User: The target is a DUF192 domain-containing protein from Alphaproteobacteria.

Target sequence: MQRVAVAFVVMLTASLSATAAEVQPLEIVTKSGVHVFSVEMAKTEQERATGLMYRKELAEGRGMLFDFSPEQQVSMWMKNTFIPLDMIFIRSDGRILRIAENTEPHSEKIISSGGLAKGVLEVIGGTARKYGIQAGDRVAHPLFGTR

Starting binder sequence: QPIKLLTREEIRALAEQAKSKKEVIEKISKAMGIVPVFRAEHFKSKEEVLRFYQKQIEEDRKEQ

Computed backbone of the complex, before any changes:
Amino acid sequence: MQRVAVAFVVMLTASLSATAAEVQPLEIVTKSGVHVFSVEMAKTEQERATGLMYRKELAEGRGMLFDFSPEQQVSMWMKNTFIPLDMIFIRSDGRILRIAENTEPHSEKIISSGGLAKGVLEVIGGTARKYGIQAGDRVAHPLFGTR
Amino acid sequence: QPIKLLTREEIRALAEQAKSKKEVIEKISKAMGIVPVFRAEHFKSKEEVLRFYQKQIEEDRKEQ
Repeated sequence: MQRVAVAFVVMLTASLSATAAEVQPLEIVTKSGVHVFSVEMAKTEQERATGLMYRKELAEGRGMLFDFSPEQQVSMWMKNTFIPLDMIFIRSDGRILRIAENTEPHSEKIISSGGLAKGVLEVIGGTARKYGIQAGDRVAHPLFGTR
Repeated sequence: QPIKLLTREEIRALAEQAKSKKEVIEKISKAMGIVPVFRAEHFKSKEEVLRFYQKQIEEDRKEQ
């Protein structure tokens, strides 16, 4: 079935491209210590729009860092998102501006940065409380010039 | 800079000027001063985009 084989090759190529998404270390310095995450990067308009949509799980210590360069007022939502997330809004200097904790799965409510953010880190809901991550804490990652 | 609050009438007026879902999102987001992650393919119609923004205003009122 030559037509079926061609279709599978195209789909596999697209799937491989998606699975080759950039993964980078990210550190958050808190009163309780330094917490390390392995984050997928969302740099393009499409990558940011997809985000963590349709993911059925997100392991502790994993996340997604949305690159909104340059620093600007950004808006997020939970449409098509099955897992609760903490959304950590980060200024251009790497300081945490705001955290939206345990965002409601499937919610279409706009969640705004409430100020200028260069990045948004999404991690599994409950992470900020577990590790004592707070506004003002420092994020170390090349996006913020802090590593 | 806080999100600029728009009235229901302002949102409707911007939506009426737009020819597509994408243009509605672009016009309203620009007027609000935000960069959204949502895109046209996340909505079924221009009317759905309009109602989405109007719902945000209603929810903001309840939180005050």

Model: All structures and binding outcomes here are computational predictions, and none has been measured.

User: What does Val35→Ala + Gln56→Asn do to the starting binder?

Model: The pair is predicted to destabilize the complex greatly. In the parent sequence, loop residue Val35 rests against the target's Phe68 and Gln72 and forms backbone hydrogen bonds with Gln73 and Ser75. The binder's Gln56, in helix 3, hydrogen-bonds to the target backbone at Glu108 and Ile110. The variant cannot be placed reliably, and neither edit can be blamed separately. The parent sequence stays.

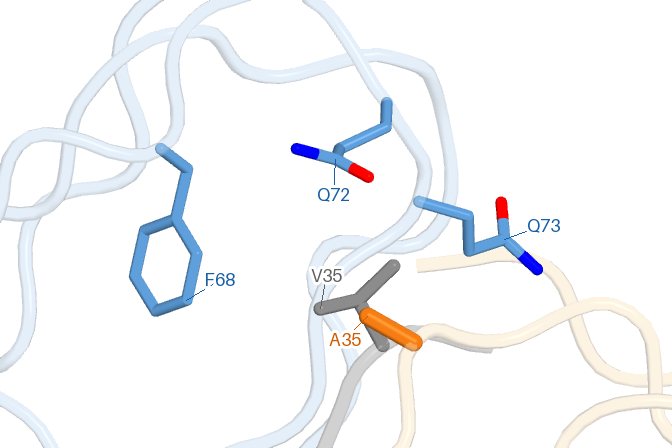
Val35→Ala is overlaid on the parent pose, with the old side chain gray, the new one orange, and target residues Phe68, Gln72 and Gln73 blue. Here and below, any dashes link polar atoms that lie close in one sampled model; the text goes by what most predictions agree on, which may be fewer bonds.

User: What about Val35→Arg?

Model: This edit is predicted to destabilize the complex and is dropped. No dependable pose emerges, but a long, charged side chain plausibly suits the target's nonpolar Phe68 ring less well than valine does.

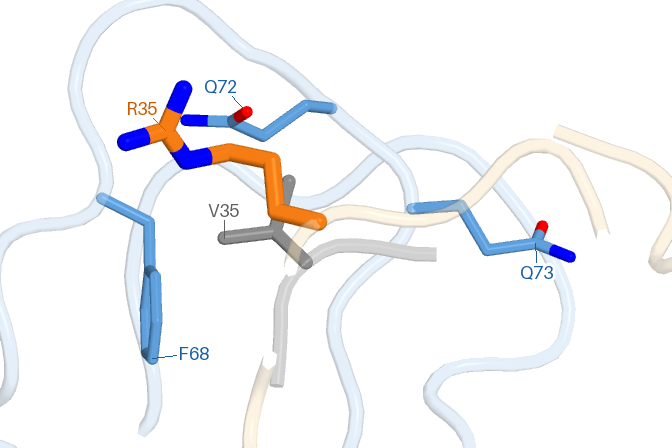
Val35→Arg is overlaid on the parent pose beside target residues Phe68, Gln72 and Gln73.

User: How does Asp60→Met fare?

Model: It is predicted to stabilize the complex greatly. Asp60, in helix 3, has no consistent partner on the target, whereas methionine reaches the target's Ile110. Replacing a short, charged side chain with a flexible, hydrophobic one probably helps shield that isoleucine from water. This design becomes the parent sequence.

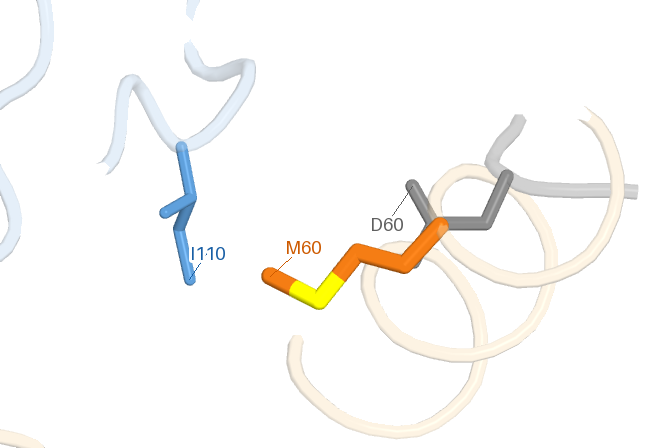
Asp60→Met is shown with target residue Ile110.

User: And Gln56→Asn on that background?

Model: A large stabilization of the complex is predicted. In this parent sequence, Gln56 touches the target's Ile110 and hydrogen-bonds to its backbone. Asn56 keeps those interactions, bonds to the target's Glu108 backbone too, and lies against Lys109. The shorter amide appears to fit this stretch of backbone better. Elsewhere, binder Tyr53 gains contact with target Ile110, while binder Val35 loses target Phe68.

Asn56 joins Met60 in the parent sequence. This casts suspicion on Ala35 in the earlier pair, although that design also lacks Met60.

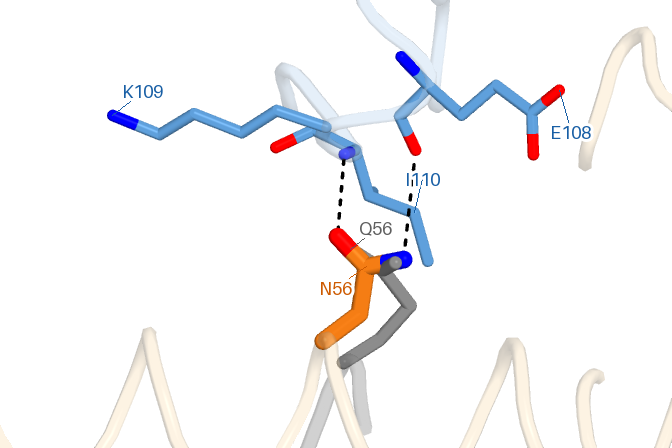
Gln56→Asn is shown with target residues Glu108, Lys109 and Ile110.

User: What happens with Pro2→Leu + Phe52→His?

Model: Together they are predicted to destabilize the complex severely, so neither is kept. Loop residue Pro2 only grazes the target's Gln73, while leucine reaches its Gly115 and Leu116. In helix 3, His52 retains phenylalanine's target neighbours, Trp77, Glu108 and Ile110, but is more polar. The binder also loses Gln1's backbone hydrogen bond to target Gln73, Ile34's contact with target Ser75, and Asn56's bond to target Glu108. Either a shifted N-terminus or poorer hydrophobic packing could be responsible.

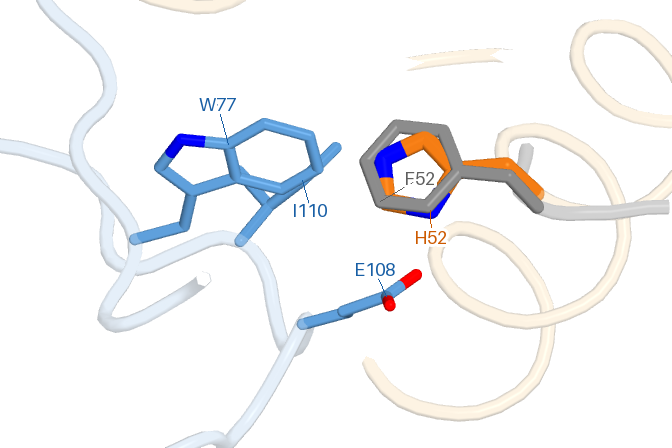
Phe52→His is shown among target residues Trp77, Glu108 and Ile110.

User: How about Tyr53→Val + Met60→Ile?

Model: This design is predicted to destabilize the complex greatly and is set aside. Both original residues sit in helix 3 and touch the target's Ile110. Their replacements are shorter and beta-branched, which could reduce both reach and helix stability, but the variant's placement is too uncertain to tell.

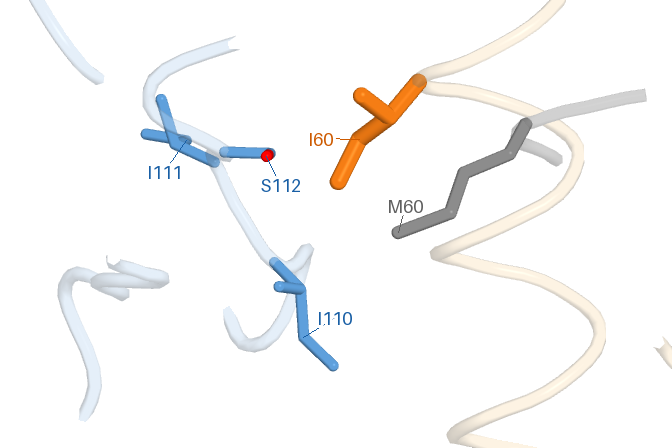
Met60→Ile appears with target residues Ile110, Ile111 and Ser112.

User: What does Glu41→Trp do?

Model: Predicted stability is essentially unchanged. Glu41, in the binder's loop, just brushes the target's Gln46. Tryptophan hydrogen-bonds to that residue and lies against both it and Ala49, and binder His42 gains a bond to the target's Ala49 backbone. However, binder Arg39 loses contact with that alanine, and binder Tyr53 with target Ile110. The gains and losses may cancel, and the parent sequence keeps Glu41.

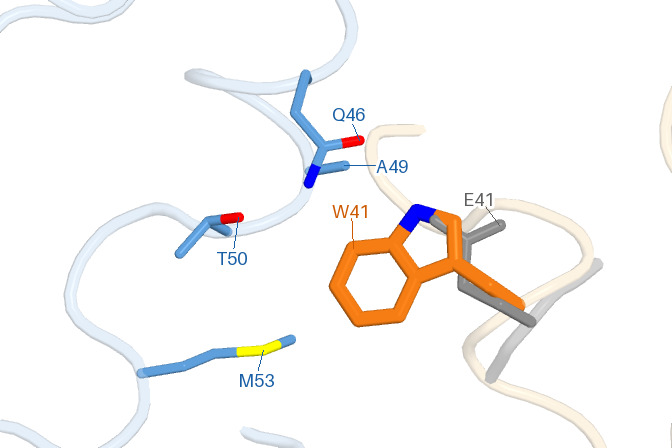
Glu41→Trp is shown with target residues Gln46, Ala49, Thr50 and Met53.

User: And Phe52→Leu + Asn56→Glu?

Model: These helix 3 edits are predicted to destabilize the complex sharply and are discarded. Without a trustworthy pose, the reasons are tentative. Leucine removes the aromatic ring beside the target's Trp77 and Ile110. Glutamate's side chain cannot donate hydrogen bonds as asparagine's does, and it would bring negative charge near the target's Glu108. Either edit could account for the loss.

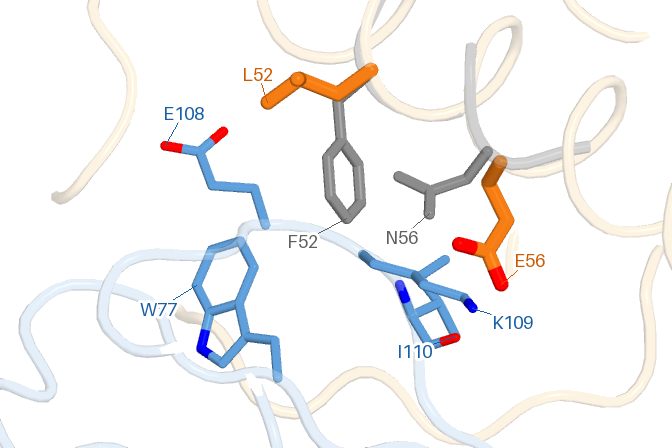
Phe52→Leu + Asn56→Glu is overlaid on the parent pose with target residues Trp77, Glu108, Lys109 and Ile110.

User: What comes of Ile34→Tyr + Phe38→His?

Model: The prediction is a strongly destabilized complex, so the parent sequence stands. In the binder's loop, Tyr34 keeps isoleucine's contact with target Ser75 and adds Gln73 and Ile110, while binder Gly33 gains a backbone hydrogen bond to target Gln73. His38 still meets the target's Trp77 but loses phenylalanine's contact with Ile110. Losing a hydrophobic ring there may outweigh the additions, though the tyrosine could itself be unfavorable.

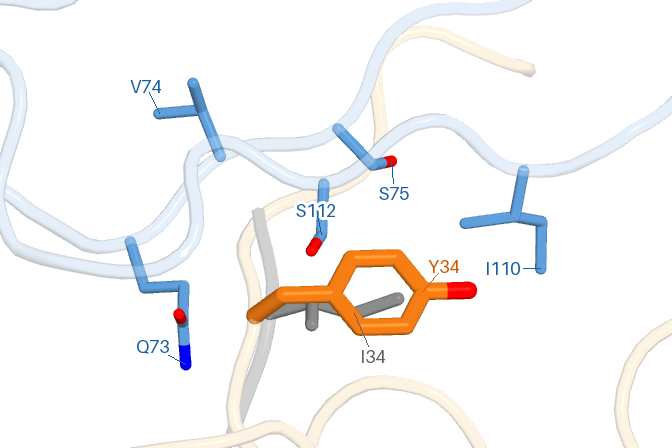
Ile34→Tyr is shown with target residues Gln73, Val74, Ser75, Ile110 and Ser112.

User: What is the effect of Tyr53→Phe?

Model: The complex is predicted to be about as stable as before. Either ring reaches from helix 3 to the target's Ile110, suggesting that the hydroxyl contributes little. Tyr53 stays in the parent sequence.

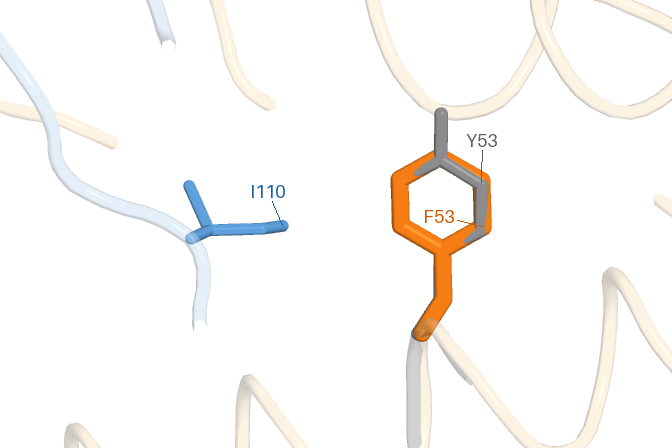
Tyr53→Phe appears beside target residue Ile110.

User: And Pro36→Glu?

Model: That edit is predicted to destabilize the complex and is not carried forward. Both residues only skim the target's Ser75, so direct contact explains little. Proline may instead hold the binder's loop in a useful shape. Consistent with a shift, binder Ile34 and Met60 lose target Ser75 and Ile110 respectively, while binder Val35 and Phe38 gain target Phe68 and Ser75.

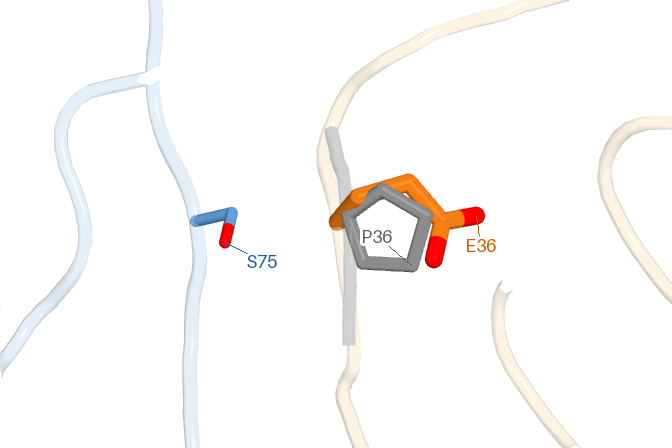
Pro36→Glu is shown with target residue Ser75.

User: How does Val37→Met + Phe52→Gln turn out?

Model: A large destabilization is predicted, and both edits are dropped. Loop residue Val37 ordinarily nestles among the target's Arg48, Phe68 and Met76, with its backbone bonded to Ser75. Methionine might crowd that space, while glutamine at binder position 52 removes the ring facing target Trp77 and Ile110. The variant has no reliable binding arrangement, so these remain possibilities.

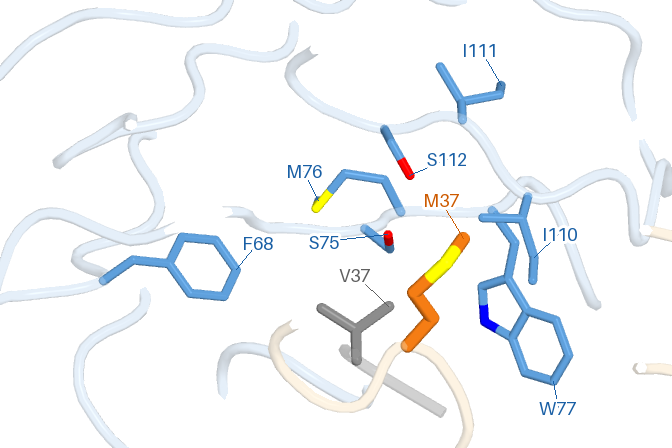
Val37→Met is overlaid on the parent pose with target residues Phe68, Ser75, Met76, Trp77, Ile110, Ile111 and Ser112.

User: What about Glu63→Asn?

Model: It makes no appreciable difference to predicted stability. Glu63, in helix 3, forms a salt bridge with the target's Lys109, whereas asparagine finds no lasting partner. The bridge apparently adds little, as is common when charges are exposed to water. The parent sequence retains Glu63.

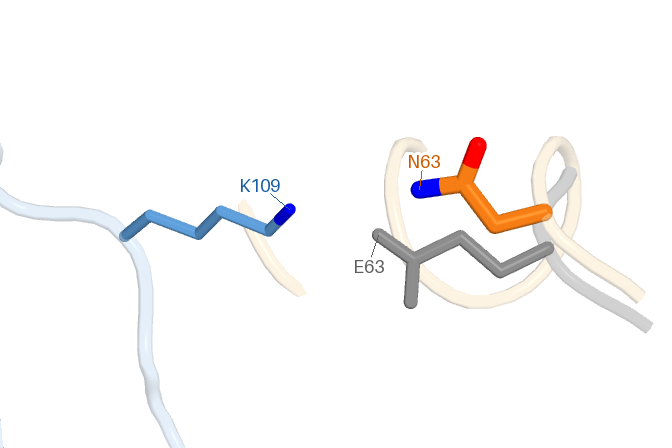
Glu63→Asn appears with target residue Lys109.

User: What happens with Tyr53→Leu?

Model: Leucine is predicted to destabilize the complex, so tyrosine stays. This helix 3 position loses contact with the target's Ile110, although binder Val35 and Val37 gain target Phe68 and Trp77 respectively. Since phenylalanine is tolerated, an aromatic ring seems useful here. The Ile110 contact is probably not the whole explanation, because the Glu41→Trp design loses it without a net penalty.

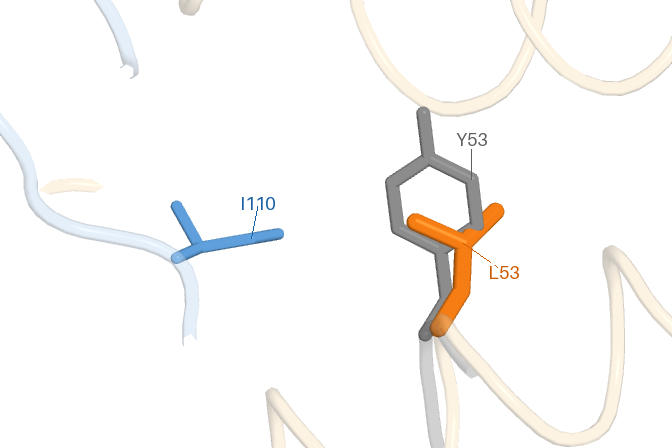
Tyr53→Leu is shown with target residue Ile110.

User: And Glu41→Met + Phe43→Tyr?

Model: These loop edits are predicted to destabilize the complex greatly, and neither is adopted. In the parent sequence, Glu41 lies at the edge of target Gln46, and Phe43 leans against target Trp77. The variant's pose is uncertain. Tolerance of tryptophan at position 41 hints that the added hydroxyl at 43 is the difficulty, but no design isolates it.

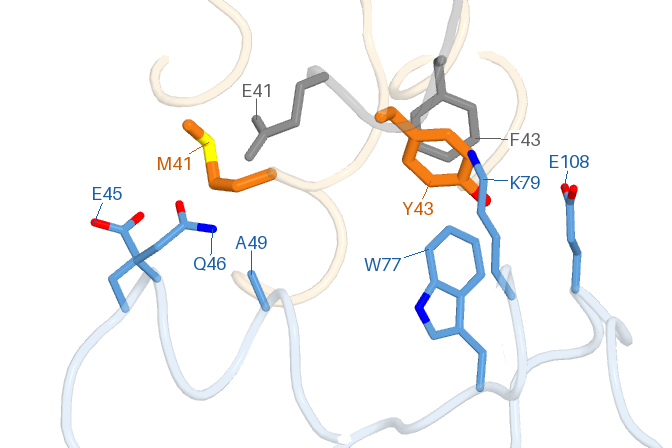
Glu41→Met + Phe43→Tyr is shown with target residues Glu45, Gln46, Ala49, Trp77, Lys79 and Glu108.

User: What does Val35→Phe + Phe38→Trp do?

Model: The pair is predicted to stabilize the complex, and both edits enter the parent sequence. In the loop, Phe35 preserves valine's contact with target Gln72 and its backbone bonds to Gln73 and Ser75, and also reaches Phe68. The binder's Trp38 keeps target Trp77 and Ile110 and adds Ser75, while binder Tyr53 loses target Ile110. The larger aromatic side chains probably cover the surface more fully, though neither can be credited alone.

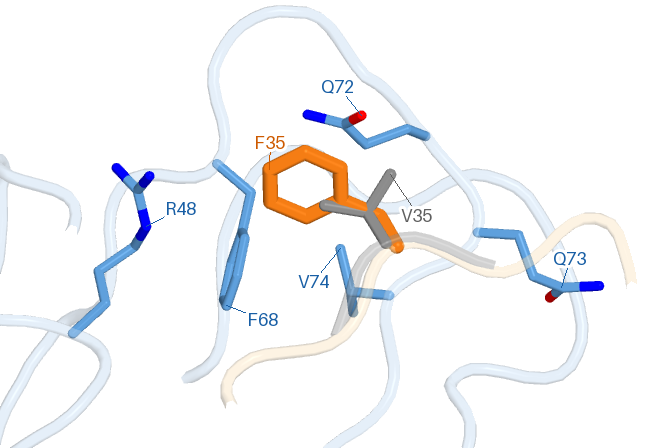
Val35→Phe is shown with target residues Arg48, Phe68, Gln72, Gln73 and Val74.

User: Which design is best overall?

Model: The one carrying Val35→Phe + Phe38→Trp + Gln56→Asn + Asp60→Met. It is predicted to stabilize the complex greatly relative to the start, and its interface is modelled with confidence.

Final sequence: QPIKLLTREEIRALAEQAKSKKEVIEKISKAMGIFPVWRAEHFKSKEEVLRFYQKNIEEMRKEQ

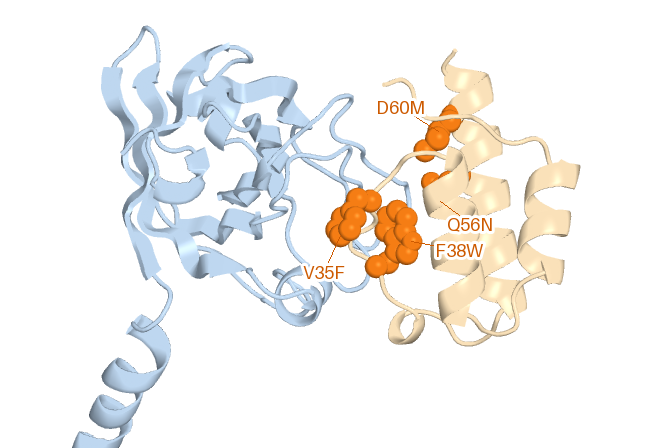
The whole final complex is shown with the target pale blue, the binder pale orange, and side chains that differ from the start as orange spheres.

User: What does this target want from a binder?

Model: The predictions favor a loop that pairs with the target backbone at Gln73 and Ser75, surrounded by hydrophobic side chains. Binder Phe35 meets target Phe68, Val37 sits against target Met76, and the binder's aromatic Trp38, Phe43 and Phe52 gather around target Trp77. On helix 3, the clearest preferences are a short amide at 56, bonding to the target's Glu108 and Ile110 backbone, and a flexible hydrophobic residue at 60, covering that isoleucine. An aromatic ring at binder position 53 and proline at 36 are also favored, while 41 and 63 each tolerate a substitution.

The predictions argue against arginine at 35, glutamate at 36 and leucine at 53. They also discourage more polar rings at 38, 43 and 52, or losing the ring at 52, though that evidence comes only from paired edits. Extra contacts alone do not ensure a more stable predicted complex.